Side-chain substitutions in a nanobody directed at a RidA family protein

The starting design is a 121-residue nanobody (VHH) that sits against a helix, the loop following it and the N-terminal strand of its target, a RidA family protein from Actinomycetes. All structures and binding effects described here come from prediction rather than measurement.

Target sequence: MSQGVRSGPWLFTSGQGPLDPATGEMPADFGAQARQALTNVEAVVAAAGGDRRSITRCTCYLADRTHFAEFNRVYREFFTDCSPLPARTTVVVRPVREGVLVEVDAVAALG

Starting design: QVQLVESGGGLVQPGGSLRLSCAASGFTLSDYIMYWVRQPPGKGLEWVSGITPNGGITIYADSVEGRFTIIRDNDKKMVYLQMTSLKTEDTAVYYCAKGKKGVGRSGIDYEGQGTQVTVSS

Predicted structure:
């Protein structure tokens, strides 16, 4: 499965979970998982030649609605220097991998 | 100081394979995203592939997805592009490129002299 597909000026990332790509470890803490998932999205975008500012849309998948407030804090911190902020959809889901509390996919404009 | 030296280009028939090499020096390779870009005849630079510093994420242009593989060996200070199922439209000068260091920074910081790949019957 591709980590991302670049079609013309657009990059579409796959869903990025909270595993650290260097160690294969997954943090137990939700905030750490959210930071890792967003960092993984950023890494895909950077490998395609973009950066955090290139992200135009995020779709955010949370395992539990009780995490929504904390997700918003982490998300705002991650995008502090970006304007406009990405368009966002956030939904509650049951992720397919055990222990995953958050997953994010994104669209980036690279062209 | 910073040097990227590409090699491994040549003439190959359609459907063939080549492996391009990029020898990096003058910087800590493991700190940087690395790219392959190419310049087809009469055209501008076209991004081909990128790889994160630890090699955990690789991304490809849709035109080469499934046929090309970017590889890095940080210990040997090498980056490779393994090309298979080559097509005439893959004909180009291929450049290894160093990304910029720093969060939120995009673009190519430095690129090498290039190596010619010609796919022709």

Numbering is sequential along each chain and follows no antibody scheme. Binder Ile33, Tyr35, Trp47, Thr52, Ile57 and Ile59 cover the alanine-rich helix end, from target Ala43 to Gly49. Binder Asp62 and Glu65 meet target Arg6 and Ser2, respectively, while binder Ser106 lies against the loop. Each step makes substitutions in the baseline, meaning the best binder so far.

1. Serine 106 is changed to lysine. The serine rests against target Gly50 and Asp51, hydrogen bonding to the latter through both backbone and side chain. In this binder, the substitution is predicted to improve binding, and it enters the baseline. Lys106 keeps the packing and the backbone bond but loses the side-chain bond. Its positive charge may suit the acidic Asp51, although no salt bridge appears.

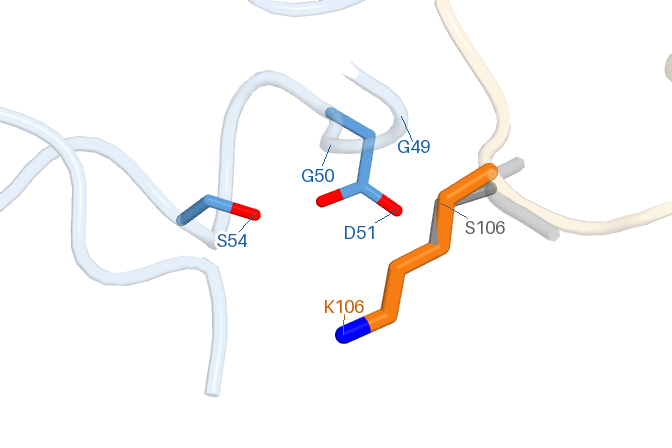
Serine 106 (gray) to lysine (orange), with target Gly49, Gly50, Asp51 and Ser54 in blue. Dashes in these pictures mark polar contacts in a single prediction; the text goes by what most predictions agree on, which may be fewer bonds.

2. This step combines glycine 50 to methionine, isoleucine 59 to tryptophan and glycine 104 to asparagine. Ile59 nestles among target Gln3, Gly4, Val44, Ala47 and Ala48; binder Gly50 grazes target Ala47, and Gly104 grazes target Glu42 and Asp51. The predicted effect is much weaker binding, so the baseline stands. No reliable pose emerges. Crowding against the helix is plausible, but no single substitution can be blamed.

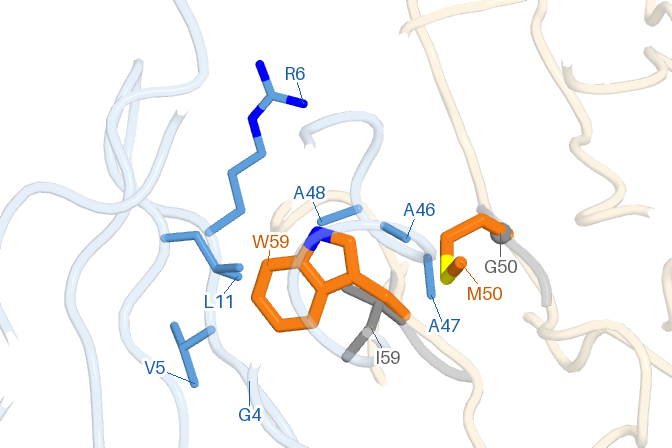
Isoleucine 59 to tryptophan and glycine 50 to methionine, laid onto the earlier pose near target Gly4, Arg6, Ala47 and Ala48.

3. Threonine 52 to asparagine is paired with valine 103 to threonine. Both original residues contact target Ala43, and the valine also meets target Glu42. The pair counts as a winner for predicted binding and is carried forward. Asn52 only brushes target Ala47, and Thr103 target Glu42. Elsewhere, binder Ile33 and Ile57 gain contact with target Ala47, and binder Tyr60 forms a backbone hydrogen bond with target Arg6, while Lys106 loses its bond to target Asp51. The benefit may therefore be indirect.

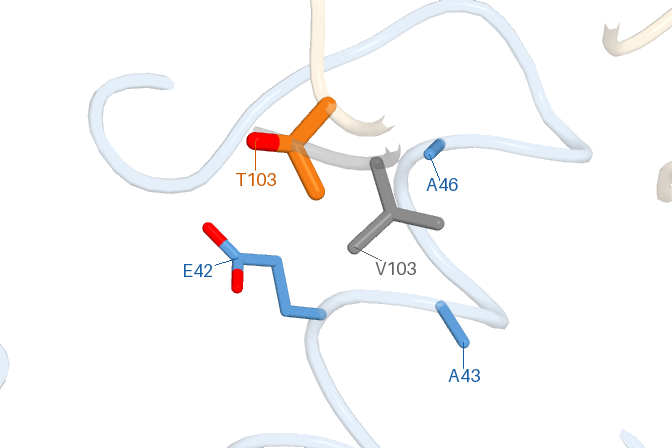
Valine 103 to threonine, beside target Glu42, Ala43 and Ala46.

4. Glycine 104, now in marginal contact with target Gly50 and Asp51, is changed to serine. The resulting binder is expected to engage the target about as tightly as the baseline, which is retained. Ser104 only skims target Asp51, so its hydroxyl apparently adds little.

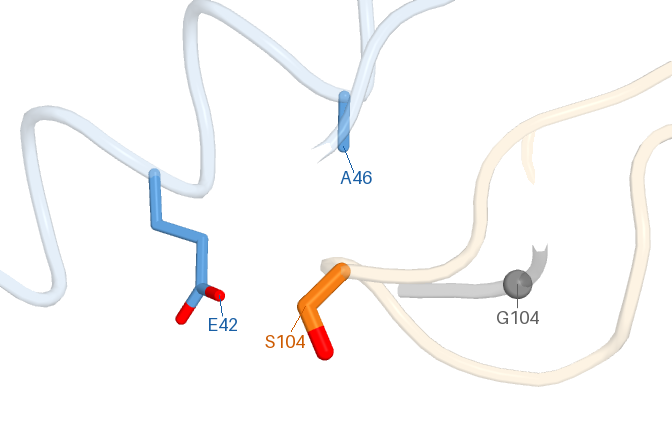
Glycine 104 to serine near target Glu42 and Ala46, with the old binder laid onto the new pose.

5. The substitutions are glycine 56 to phenylalanine, threonine 103 to valine and lysine 106 to glycine. The Gly56 backbone bonds to target Gln3, while Thr103 lightly touches target Glu42, and Lys106 target Gly49 and Asp51. The upshot is that predicted binding improves, and all three join the baseline. Phe56 keeps the backbone bond and reaches target Ala22, Val103 grazes the helix, and Gly106 bonds backbone to backbone with target Gly50. Binder Ile33 and Ile57 lose their packing against target Ala47. The added nonpolar contact and the new bond may both help, but their shares cannot be separated.

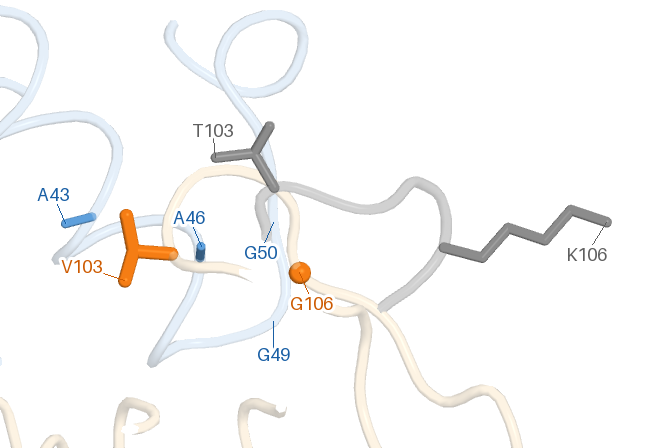
Lysine 106 to glycine and threonine 103 to valine near target Ala43, Ala46, Gly49 and Gly50, with the old binder laid onto the new pose.

6. Isoleucine 59, which spans target Gln3, Gly4, Val44, Ala47 and Ala48, is changed to leucine. The variant is predicted to bind far worse and is set aside. Leu59 keeps these partners except Gln3, and binder Tyr60 loses its backbone bond to target Arg6. New contacts from binder Trp47, Phe56 and Asp62 do not compensate. Because the two side chains are isomers, the site between strand and helix seems sensitive to where the chain branches.

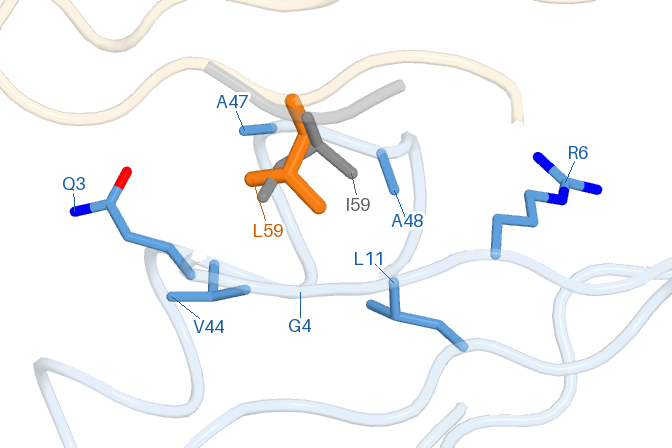
Isoleucine 59 to leucine, among target Gln3, Gly4, Arg6, Val44, Ala47 and Ala48.

7. Tyrosine 35 to phenylalanine accompanies glycine 50 to glutamate. The tyrosine hydrogen bonds to the backbone of target Ala46 and lies against target Ala47 and Gly49; the glycine just reaches Ala47. Introduced together, they severely impair computed binding and are dropped. Phe35 has no stable contact, and Glu50 brushes target Arg6, Ala47 and Ala48. The pose shifts, with binder Thr58 bonding to the target's N-terminal segment while binder Ile33, Trp47 and Phe56 lose contacts. The missing hydroxyl, a charge beside nonpolar alanines, or both could be responsible.

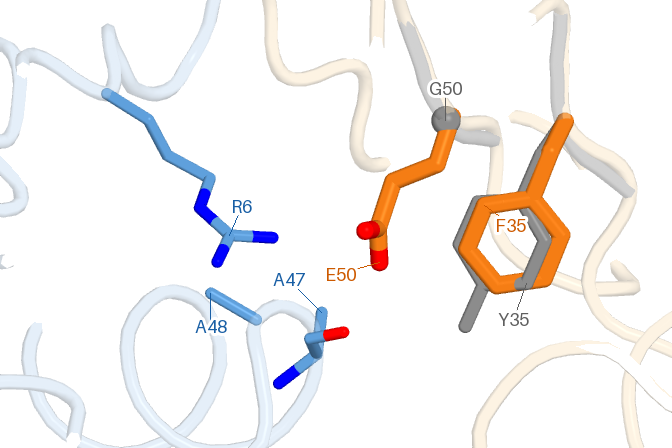
Tyrosine 35 to phenylalanine and glycine 50 to glutamate near target Arg6, Ala47 and Ala48, with the old binder laid onto the new pose.

8. Isoleucine 33 to valine is combined with glycine 104 to threonine. Ile33 rests on target Ala46, and Gly104 skims target Glu42, Ala46 and Asp51. The expected effect is weaker binding, leaving the baseline unchanged. Val33 still meets target Ala46, and Thr104 settles against target Glu42, so the contacts do not explain the decline.

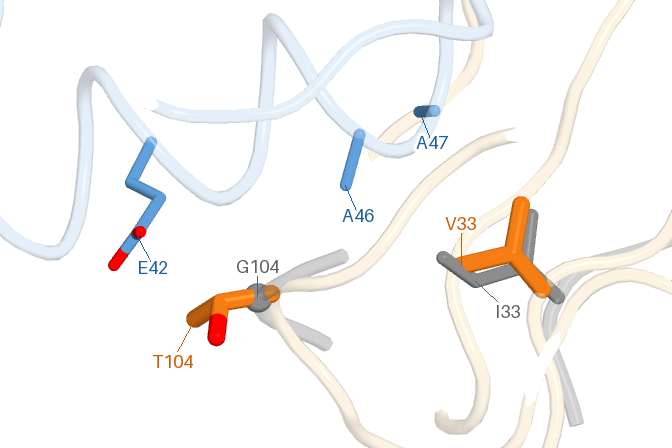
Glycine 104 to threonine and isoleucine 33 to valine, with target Glu42, Ala46 and Ala47.

9. This step joins glycine 50 to arginine with isoleucine 57 to tyrosine. The glycine grazes target Ala47, while the isoleucine lies across target Gln3, Ala43 and Val44. The pair is a heavy loser for predicted binding and is not kept. The variant cannot be placed with confidence. Both side chains grow, which may leave too little room for the helix.

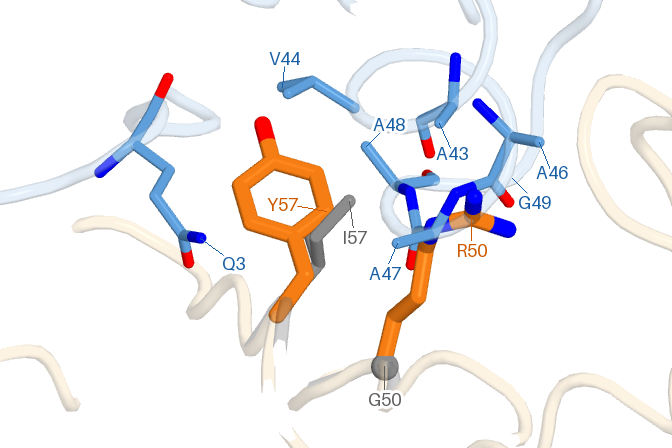
Isoleucine 57 to tyrosine and glycine 50 to arginine, laid onto the earlier pose near target Gln3, Ala43, Val44 and Ala47.

10. The substitutions are isoleucine 33 to phenylalanine, asparagine 54 to phenylalanine and phenylalanine 56 to threonine. Ile33 contacts target Ala46; Phe56 bonds to target Gln3 and leans on target Ala22, which Asn54 only brushes. This binder is modelled as engaging far less tightly than the baseline and is discarded. Phe33 covers target Ala43, Ala46 and Ala47, Phe54 takes over target Ala22, and Thr56 keeps the backbone bond. However, binder Thr58 and Tyr60 lose their backbone bonds to target Gln3 and Arg6, suggesting that extra packing cannot replace the strand pairing.

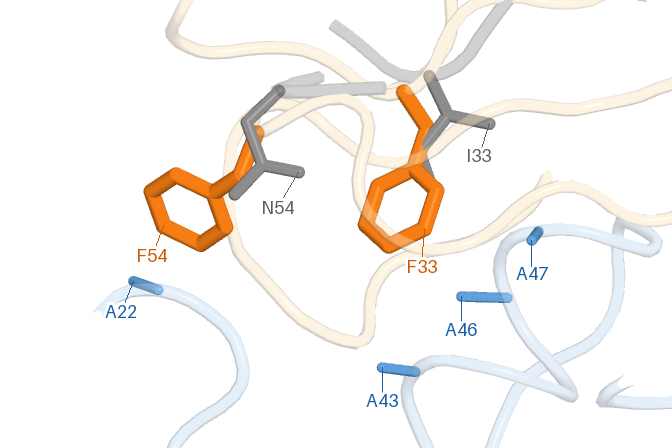
Isoleucine 33 to phenylalanine and asparagine 54 to phenylalanine, with target Ala22, Ala43, Ala46 and Ala47.

11. Valine 103, in light contact with target Glu42, Ala43 and Ala46, is changed to alanine. In short, predicted binding holds steady, and the baseline keeps valine. Ala103 makes the same faint contacts, so the valine's methyl groups probably contribute little.

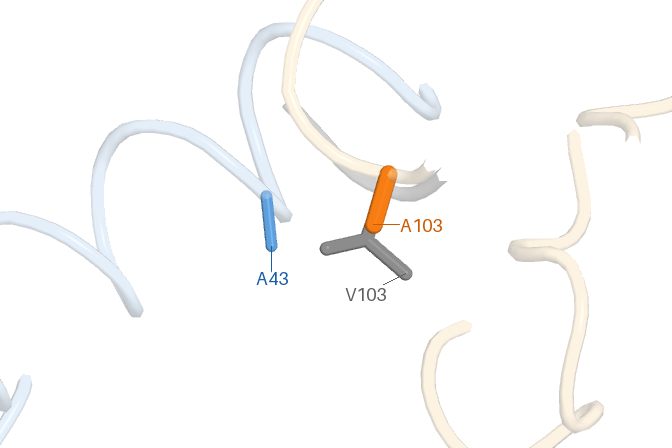
Valine 103 to alanine, beside target Ala43.

12. Isoleucine 57, lying against target Gln3, Ala43 and Val44, is changed to valine. The variant is predicted to bind about as well, and isoleucine stays. Val57 retains target Gln3 and Val44, which suggests that the contact with Ala43 is dispensable.

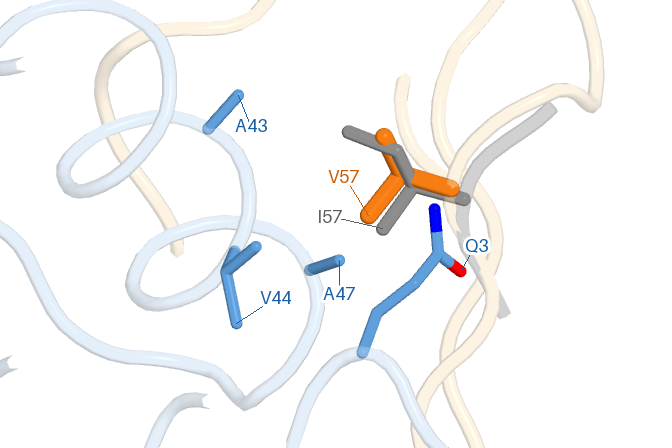
Isoleucine 57 to valine, with target Gln3, Ala43, Val44 and Ala47.

13. This step brings isoleucine 33 to proline, threonine 58 to lysine and glycine 106 to proline. Ile33 touches target Ala46, and the Thr58 and Gly106 backbones bond to target Gln3 and Gly50, respectively. In this binder, the set greatly impairs predicted binding and is rejected. Lys58 preserves its bond, but Pro33 has no lasting contact, and binder Tyr35 loses target Ala47 as binder Ile57 gains it. Pro106 presses on target Gly50 and Asp51 without the backbone bond. The prolines, rigid and lacking an amide hydrogen, are the likelier causes.

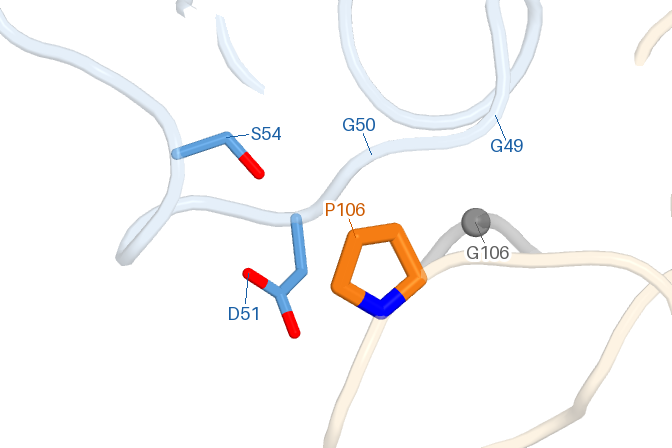
Glycine 106 to proline near target Gly49, Gly50, Asp51 and Ser54, with the old binder laid onto the new pose.

14. Isoleucine 57 to valine is now paired with glycine 106 to methionine. Ile57 meets target Gln3, Ala43 and Val44, and Gly106 bonds to target Gly50. The computed effect is much weaker binding, so neither is adopted. Val57 loses target Gln3, while Met106 trades the backbone bond for packing against target Gly49, Gly50, Leu110 and Gly111. Since the valine alone is neutral in step 12, the methionine probably accounts for most of the loss.

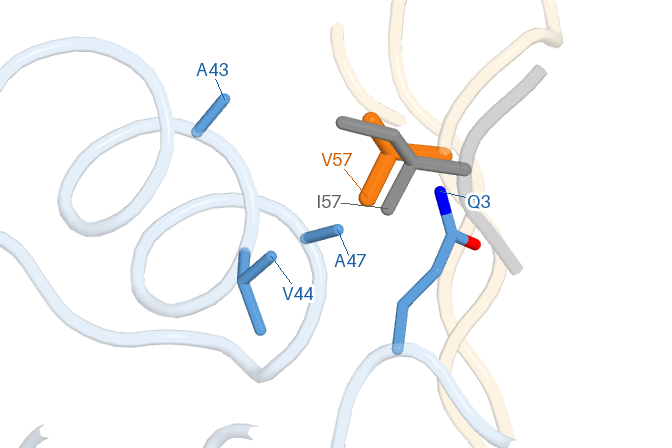
Isoleucine 57 to valine, beside target Gln3, Ala43, Val44 and Ala47.

15. Glycine 106, with its backbone bond to target Gly50, is changed to tryptophan. This is a loser by a wide margin for predicted binding, and glycine remains. Trp106 merely grazes target Gly49, and the bond is gone. Lysine is favorable over serine in step 1, so losing the backbone's hold on this loop is a better explanation than size alone.

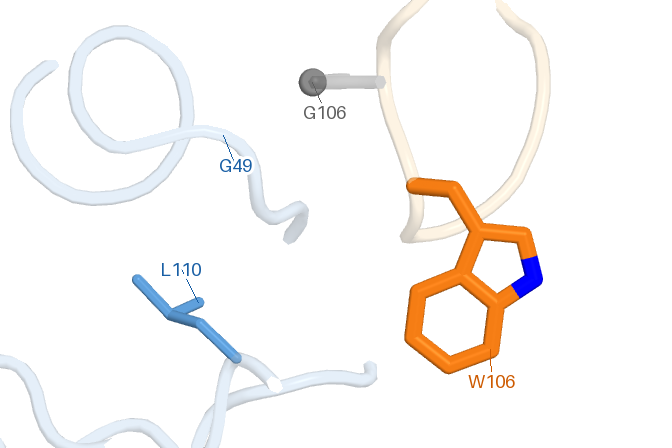
Glycine 106 to tryptophan near target Gly49 and Leu110, with the old binder laid onto the new pose.

16. The substitutions are tyrosine 35 to methionine, isoleucine 57 to methionine and threonine 58 to glutamine. Tyr35 holds target Ala46, Ala47 and Gly49, Ile57 covers target Gln3, Ala43 and Val44, and Thr58 bonds to target Gln3. The binder bearing them is expected to engage far less tightly than the baseline, which stands. Met35 scarcely reaches target Gly49, Met57 exchanges target Gln3 for Ala47, Gln58 has no steady partner, and binder Phe56 loses its bond to target Gln3. The hold on both the helix and the N-terminal segment appears to loosen.

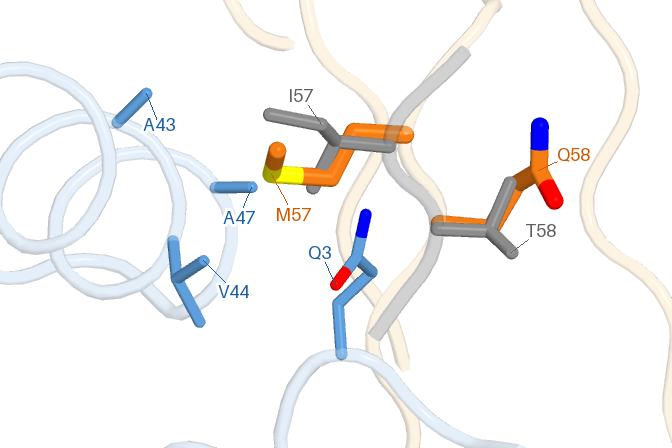
Isoleucine 57 to methionine and threonine 58 to glutamine, with target Gln3, Ala43, Val44 and Ala47.

17. Isoleucine 57, again on target Gln3, Ala43 and Val44, is changed to tyrosine alone. The result is that predicted binding deteriorates, and the baseline is kept. Tyr57 retains those partners, and both it and binder Phe56 reach target Pro21. The ring may fit less comfortably despite touching more. The steeper decline in step 9 suggests that binder Arg50 does additional harm there.

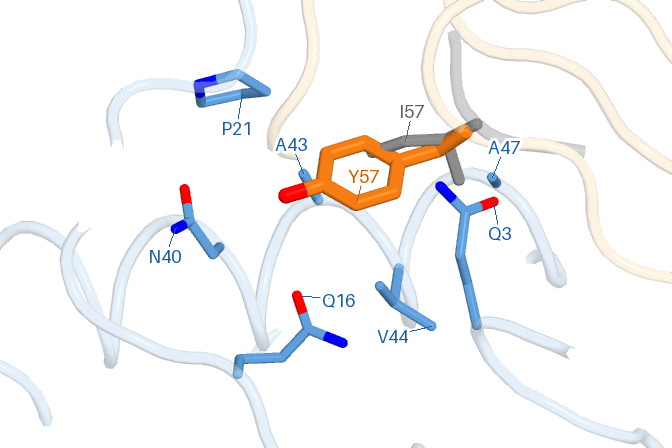
Isoleucine 57 to tyrosine, among target Gln3, Pro21, Ala43 and Val44.

18. This step combines isoleucine 57 to methionine, valine 103 to leucine and glycine 104 to arginine. Ile57 contacts target Gln3, Ala43 and Val44, while the other two skim the helix around target Glu42 and Ala46. The variant is predicted to bind worse and is not retained. Met57 adds target Ala47, Leu103 stays peripheral, and Arg104 forms a salt bridge with target Glu42 but approaches target Arg52. Binder Phe56 and Thr58 lose their backbone bonds to target Gln3. That loss and the repulsion between arginines may outweigh the salt bridge.

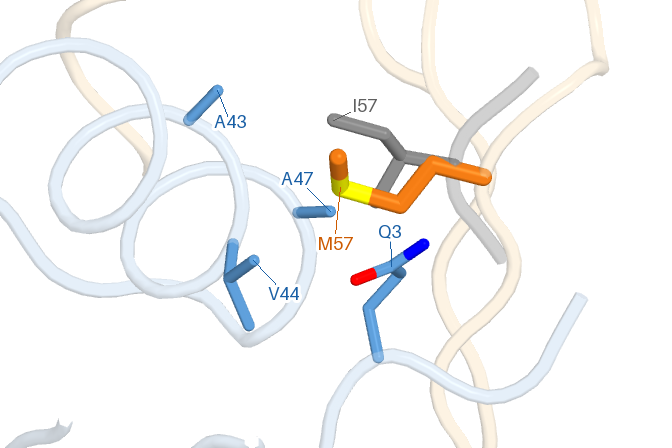
Isoleucine 57 to methionine, with target Gln3, Ala43, Val44 and Ala47.

The best design overall is that of step 5, which differs from the start by threonine 52 to asparagine, glycine 56 to phenylalanine and serine 106 to glycine. It is predicted to bind far better than the start, through a confidently modelled interface.

Final design: QVQLVESGGGLVQPGGSLRLSCAASGFTLSDYIMYWVRQPPGKGLEWVSGINPNGFITIYADSVEGRFTIIRDNDKKMVYLQMTSLKTEDTAVYYCAKGKKGVGRGGIDYEGQGTQVTVSS

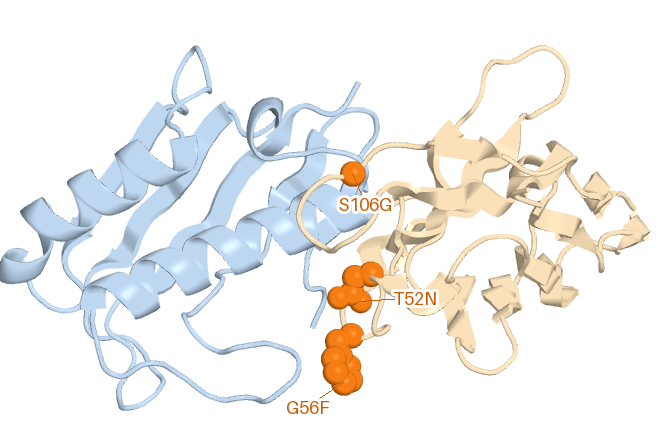
The final complex, with the target pale blue, the binder pale orange and the side chains that differ from the start as orange spheres.

The predictions favor a binder that fits closely around the small nonpolar residues of the target helix. At its center are binder Ile59, for which even leucine is a poor replacement, and Tyr35, whose hydroxyl reaches the backbone of target Ala46. Binder Ile33 and Trp47 complete this surface, along with a beta-branched isoleucine or valine at position 57. Backbone hydrogen bonds secure the edges: binder Phe56 and Thr58 to target Gln3, binder Tyr60 and Asp62 to target Arg6, and binder Gly106 to target Gly50. The Phe56 ring also covers target Ala22, while binder Asp62 and Glu65 offer polar partners to target Ser7 and Ser2.

Binder position 103 accepts valine or alanine, and 104 glycine or serine. The predictions disfavor tyrosine at 57 and tryptophan, probably also methionine, at 106. They also caution against large or charged residues at binder position 50, replacement of Tyr35 and prolines at 33 or 106, although these appear only alongside other substitutions. Added packing or a new salt bridge is generally not favored when it costs backbone hydrogen bonds.